# Mutating a minibinder against a DUF1259 domain-containing protein

The target is a DUF1259 domain-containing protein from Actinomycetes.

Target sequence: MYKFTAARKDPVTDGKHILPAGLGVTTGINFQPLGAKKAAINGDFVMTSDEIQHVIKALRKGGIDIVELHNHTLNEQPRLFYMHFWATGDGATLAQTLAPALDATHPAPPKS

Starting minibinder: ETRIIYLTRSEMEELKRNGSITLPDQGDVVVLVAELVVDENGDEEIHIRARDPNGDEIPPILVVLPDPQ

A model of the two together, with the target as the first chain:
Amino acid sequence: MYKFTAARKDPVTDGKHILPAGLGVTTGINFQPLGAKKAAINGDFVMTSDEIQHVIKALRKGGIDIVELHNHTLNEQPRLFYMHFWATGDGATLAQTLAPALDATHPAPPKS
Amino acid sequence: ETRIIYLTRSEMEELKRNGSITLPDQGDVVVLVAELVVDENGDEEIHIRARDPNGDEIPPILVVLPDPQ
Repeated sequence: MYKFTAARKDPVTDGKHILPAGLGVTTGINFQPLGAKKAAINGDFVMTSDEIQHVIKALRKGGIDIVELHNHTLNEQPRLFYMHFWATGDGATLAQTLAPALDATHPAPPKS
Repeated sequence: ETRIIYLTRSEMEELKRNGSITLPDQGDVVVLVAELVVDENGDEEIHIRARDPNGDEIPPILVVLPDPQ
């Protein structure tokens, strides 16, 4: 299984504290090949309120199911929303669908 | 923009054999390393790490794995 993780570019605060990526403020995507070029995907997008509809539109355009939408905390700034998703299908097509959804969340560059 | 990389079967076989593999990158001069990790349940997980030795920003990277055999 391939695991992707990305923090957001923008800082997230709660009061005077910057929340580190390890406190669950990261987007995660799991990619499991199933054979015959098919794959299963799941994970979470971390989004601000203004990103939610863009992510949904991108995922639904490619047939990726929206499973749930929720908050993890109550007072963070910006307010963060977490969307769990699920699909099976052609692996390359699923990746091509995920890419614009991920871009809509303004992910930070990968770290070594 | 998010970059998509397609891992070949021979790259996947080398990764399983060696635990890691450095992938070629023809766009920016970027070091891409795929690593195999076994989680606490014994399941194999593949992670991508990337760095630019010049410190330039690297886009997010999605990887499509080959079919299992």

All structures and binding effects here were computed, not measured, and may be mistaken.

## The target's helix and the L34–K37 stretch

The first mutant was I4->L + L62->V + V64->T. Binder I4, in strand 1, lay against target A95 and Q96. In strand 5, binder L62 touched target F4, L98 and A99, and binder V64 touched target F31, G91 and A92. The combination was a large predicted loss for binding, with no reliable placement on the target. Reshaping two hydrophobic side chains and making a third polar may have spoiled the fit along the helix.

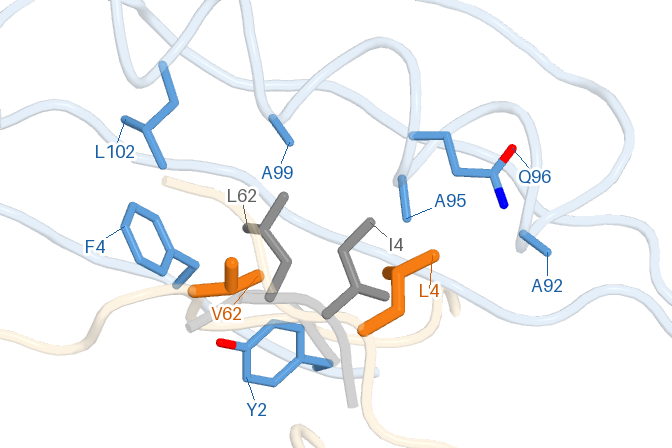
L62->V and I4->L, overlaid on the earlier pose near target F4, A95, Q96 and A99, with old side chains gray, new ones orange and target residues blue. In every panel, a dashed line is a polar contact in that particular model; the text follows the consensus of the predictions, so the two can differ.

In Y6->Q + D67->E, binder Y6 had rested on target A92 and hydrogen-bonded to Q96. Binder D67, in the tail, had touched target G35 and A36 and hydrogen-bonded to the backbone of A36 and K37. This binder was predicted to bind far more weakly than the running best, and its position was uncertain. Glutamate keeps aspartate's charge but may overshoot those backbone partners, while glutamine lacks tyrosine's flat surface.

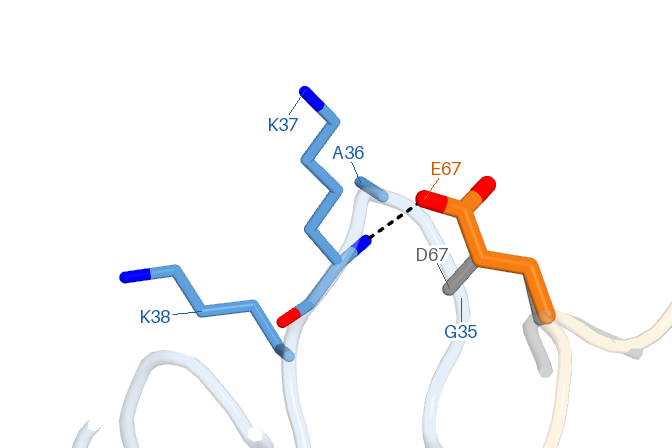
D67->E beside target G35, A36, K37 and K38.

E1->N + P68->G altered both ends of the binder. Its E1 had sat near the like-charged target D103, and its P68 against target P33, L34 and G35. The takeaway was that predicted binding deteriorated sharply, leaving no dependable pose. Removing a repulsive charge should be harmless, so suspicion fell on glycine, which gives up proline's contact surface and rigidity.

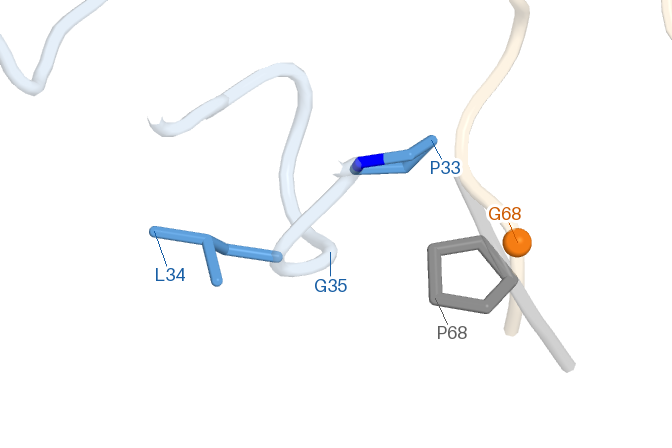
P68->G beside target P33, L34 and G35.

Next came T2->V + I46->V. Binder T2 had touched target A99 and hydrogen-bonded to D103 through both backbone and side chain. Binder I46, in strand 4, had leaned on target Y2 and paired its backbone with M1 and K3. The variant was expected to bind much less tightly than the running best, and no convincing complex emerged. Valine cannot replace threonine's hydroxyl and is a carbon smaller than isoleucine; either change could have mattered.

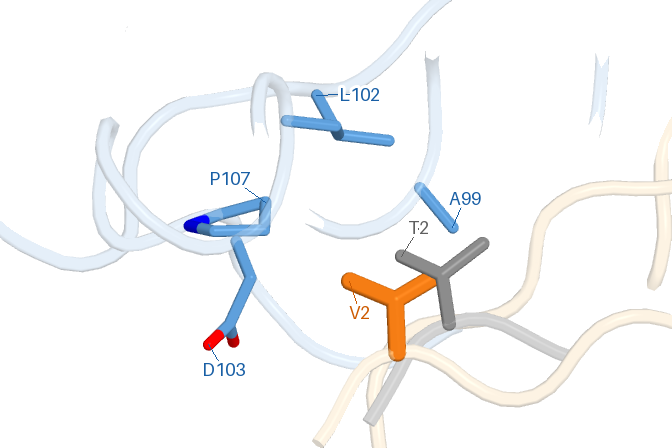
T2->V near target A99, L102, D103 and P107.

## The target's N-terminal strand

I46->N + L65->Y changed the same strand-pairing isoleucine along with binder L65, a loop residue nestled among target M1, Y2, F31 and P33. The predicted effect was to weaken binding greatly, with no settled arrangement of the chains. Both mutations put polar groups into hydrophobic contacts, and tyrosine may also have been too large.

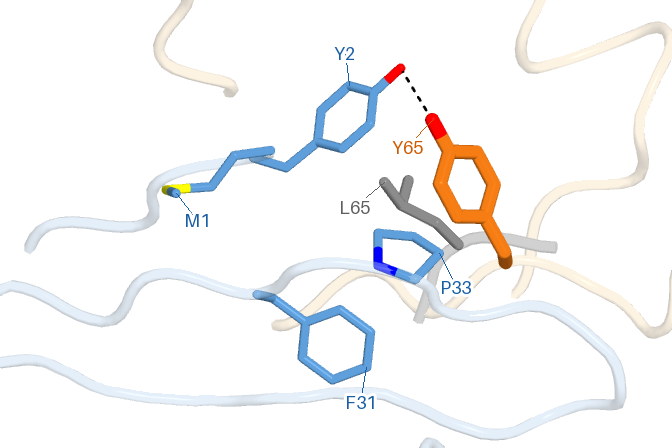
L65->Y among target M1, Y2, F31 and P33.

For H47->V + V63->A, the original binder contacts were H47, in strand 4, with target K3, and V63, in strand 5, with target Y2. The model indicated improved binding, and this mutant became the running best. Binder V47 now touched target P110, and A63 touched target F4. Binder M12 and K16 reached target Y2, the latter by a hydrogen bond, and binder I4 added target A99. Binder E57 lost its salt bridge to target K9, while I58 and P60 drew away from target P110 and F4, respectively. Valine favors strands and alanine frees space, so the pair may have let the surfaces settle differently, though neither was tested alone.

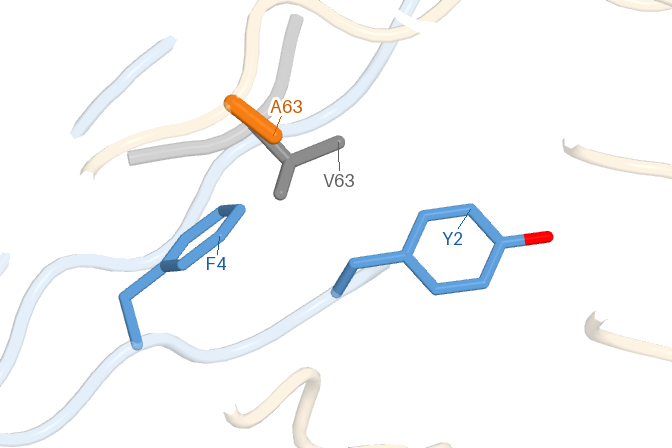
V63->A next to target Y2 and F4.

L36->I + I48->G + I58->M concerned marginal contacts. Binder L36 had only grazed target Y2, I48 target F4 and P110, and I58 target P109 and P110. The trio was a severe loss for predicted binding and could not be positioned reliably. Such light contacts did not explain this, but glycine in strand 4 may have destabilized the binder's own sheet.

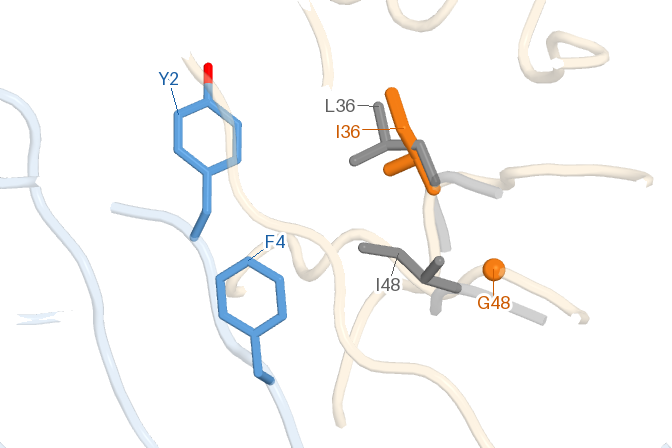
I48->G and L36->I, overlaid on the earlier pose near target Y2 and F4.

In E1->S + A34->L, binder E1 had hardly reached target D103, and binder A34, in strand 3, had no consistent target contact. This binder was computed to bind more weakly than the running best. Neither new side chain added a contact. Binder A50 gained target P110 and a backbone bond to K111, and binder E57 regained target K9. However, binder E45 lost target T5, V47 lost target P110, and R49 lost its hydrogen bond to the P110 backbone. The bulkier leucine may have nudged the sheet.

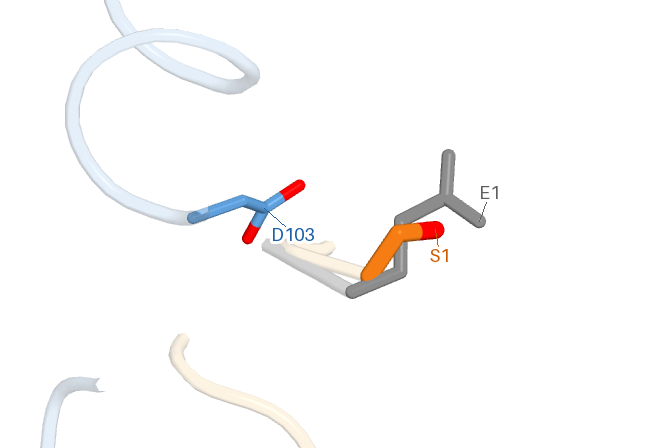
E1->S near target D103.

V31->D + E44->P + D56->N followed. Binder loop residues V31 and D56 had no lasting target contacts, whereas binder E44 touched target Y2 and paired its backbone with K3. Here, predicted binding improved, and all three mutations entered the running best. Binder P44 kept both interactions, and D31 and N56 stayed clear of the target. Binder L36 closed onto target Y2, while K16 lost its bond to Y2 and L62 left target F4. Proline can still accept a backbone hydrogen bond and may have stiffened the pairing strand, but the contacts did not clearly explain the gain.

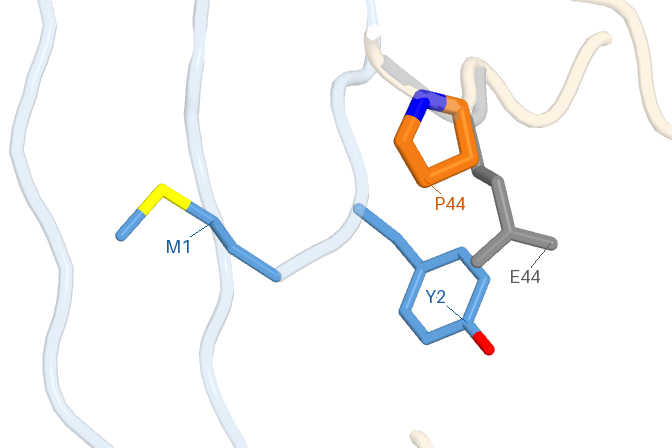
E44->P beside target M1 and Y2.

## The target's aromatic patch and its borders

In E1->R + I46->K + P68->A, binder E1 had skimmed target D103. Binder I46 now lay on target Y2 and F4 while pairing with K3, and binder P68 still covered target P33 to G35. The variant was predicted to bind far less tightly than the running best, without a trustworthy pose. Any attraction between arginine and target D103 was probably outweighed by placing a charge against aromatic rings, losing the proline, or both.

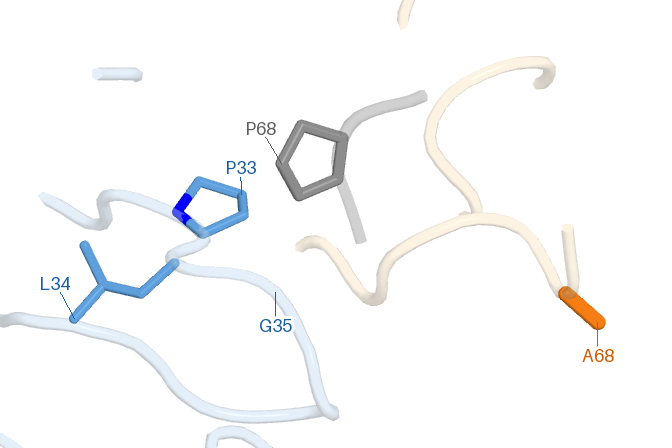
P68->A, overlaid on the earlier pose beside target P33, L34 and G35.

V64->L + L65->F enlarged two neighbors. Binder V64 had sat on target G91 and A92, and binder L65 on target Y2, F31 and P33. In the model, the pair weakened binding greatly. Binder L64 shifted to target A92 and A95, and F65 retained only target Y2. Binder P68 lost target P33 and G35, and Y6 lost target A92. Binder K16 regained its bond to target Y2 and D43 met target M1, but E1 approached the like-charged target D103. The extra bulk appeared to prop the binder's tail away from the surface.

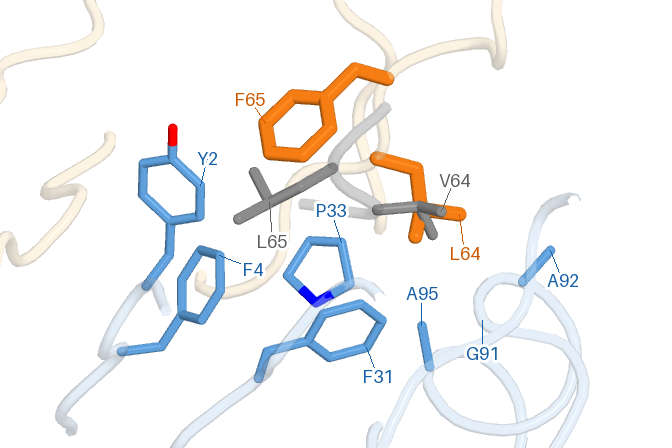
L65->F and V64->L near target Y2, F31, P33, G91, A92 and A95.

Before I4->F + E45->Q + I46->D, binder I4 had touched target A95, Q96 and A99. Binder E45 had touched target K3 and T5, hydrogen-bonding to T5, and binder I46 had rested on target Y2 and F4. The prediction was badly impaired binding, with no credible placement. Aspartate suits neither strands nor aromatic packing, phenylalanine may have crowded the helix, and glutamine removed a negative charge beside a target lysine.

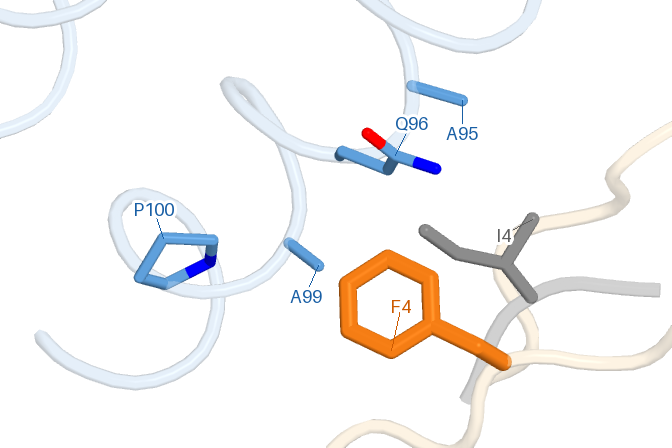
I4->F, overlaid on the earlier pose near target A95, Q96, A99 and P100.

## The target's proline-rich tail and adjoining helix

I58->F + P60->W + L65->F introduced three aromatic rings. Binder I58 had brushed target P109 and P110, binder P60 had lain against target A6, P107 and A108, and binder L65 against target Y2, F31 and P33. This was a large loss for modelled binding, and the complex was poorly defined. Aromatic rings often stack well on prolines, but there may have been too little room here. Phenylalanine at binder position 65 was again a suspect.

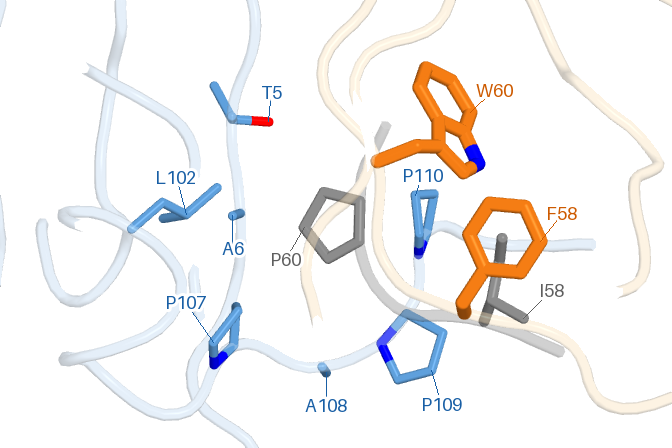
P60->W and I58->F near target A6 and P107 to P110.

In I4->V + L62->I, binder I4 had spanned target A95, Q96 and A99, and binder L62 had met target L98 and A99. This binder was predicted to bind about as strongly as the running best, which stayed in place. Binder V4 kept target A95 and Q96, I62 touched target A95 and L98, and Y6 lost its hydrogen bond to target Q96. Both replacements are hydrophobic and strand-friendly, which probably preserved enough contact with the helix.

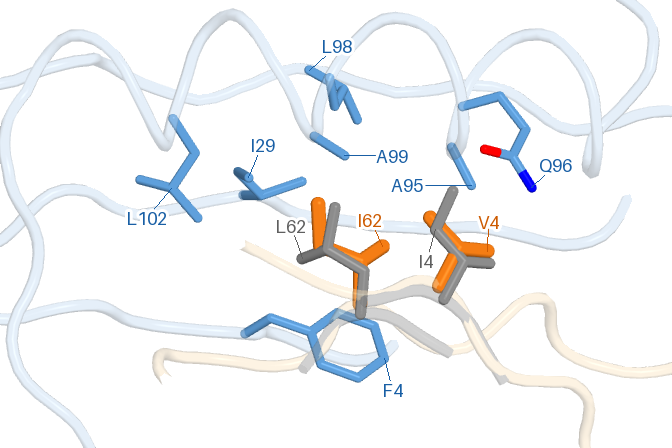
L62->I and I4->V near target A95, Q96, L98 and A99.

E57->P + P60->S removed one proline and added another. Binder E57, in a loop, had touched target P109, and binder P60, in strand 5, had touched target A6, P107 and A108. The upshot was that computed binding improved, making this the running best. Binder P57 held on to target P109, while S60 kept only target P107. Binder P59 also reached target P107, and I48 settled on target F4. Meanwhile, binder Y6 lost its contacts with target A92 and Q96, and E1 neared target D103. A stiffer loop followed by a small residue may have fitted the target's tail better.

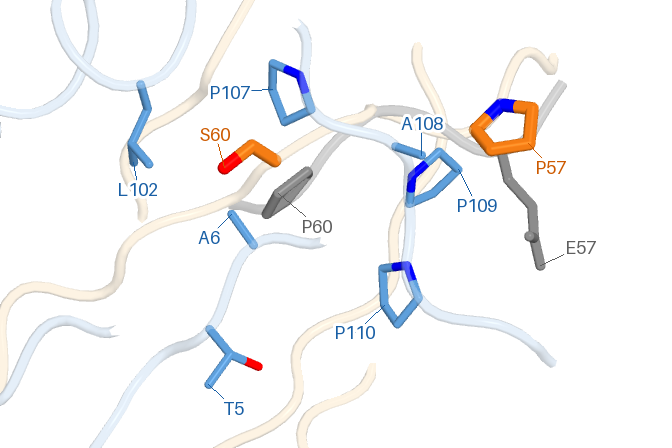
P60->S and E57->P near target A6 and P107 to P110.

## Around target Y2, F4 and F31

For Y6->W + I58->F + L65->A, binder Y6 had only fleeting contact with target A92 and Q96, as did I58 with target P109. Binder L65 was surrounded by target Y2, F4, F31 and P33. The variant was expected to bind much less tightly than the running best, and its pose was unresolved. Alanine probably left that hydrophobic site underfilled, although the new rings could also have interfered.

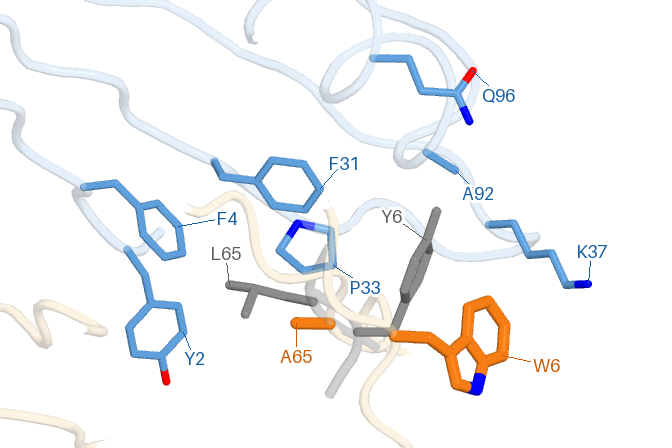
L65->A and Y6->W, overlaid on the earlier pose near target Y2, F4, F31, P33, A92 and Q96.

In E45->A + I46->V + L65->F, binder E45 had contacted target K3 and hydrogen-bonded to T5. Binder I46 had lain on target Y2 and F4, and L65 on those rings plus target F31 and P33. The computed effect was to weaken binding greatly. Binder A45 kept only target K3, V46 only its backbone bond to K3, and F65 only target Y2 and F31. Binder L62 regained target F4, but L36 and P44 left target Y2, and P44 lost its backbone pairing. Smaller strand residues beside an oversized ring seemed to loosen the joint between the proteins.

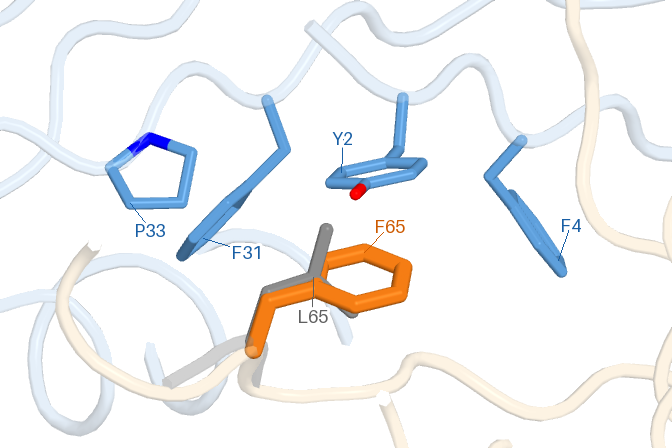
L65->F among target Y2, F4, F31 and P33.

## What the target wants from a binder

The best design overall carried V31->D + E44->P + H47->V + D56->N + E57->P + P60->S + V63->A. It was predicted to bind far better than the starting design, through a confidently modelled interface.

Final sequence: ETRIIYLTRSEMEELKRNGSITLPDQGDVVDLVAELVVDENGDPEIVIRARDPNGNPIPSILAVLPDPQ

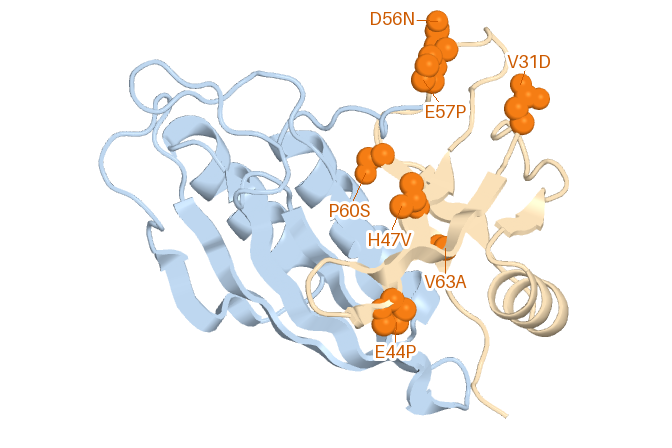
The whole final complex, with the target pale blue, the binder pale orange and side chains that differ from the start as orange spheres.

The predictions favored a binder strand paired with the target's N-terminal strand. Binder P44 and I46 bonded to the backbone of target K3, binder D39 formed a salt bridge to its side chain, and binder E45 hydrogen-bonded to target T5. Around target Y2 and F4, they favored closely fitted hydrophobic residues: binder I46 and L65, supported by M12, L36, I48 and a small A63. Every mutant that altered binder position 46 or 65 fared far worse, though each carried other mutations too.

Along the target's helix, the predictions favored medium-sized aliphatic side chains at binder positions 4, 62 and 64, plus a threonine hydroxyl at position 2 for target D103. At the target's proline-rich tail, they favored the compact binder residues V47, P57, P59 and S60, with R49 bonding to the backbone of target K111. For target P33 to K37, they favored keeping the short aspartate at binder position 67 and the proline at 68.

The changes to avoid, by these predictions, were polar or charged residues at binder position 46, larger or much smaller ones at 65, new aromatic bulk in tight contacts, and glycine in the sheet or in place of binder P68.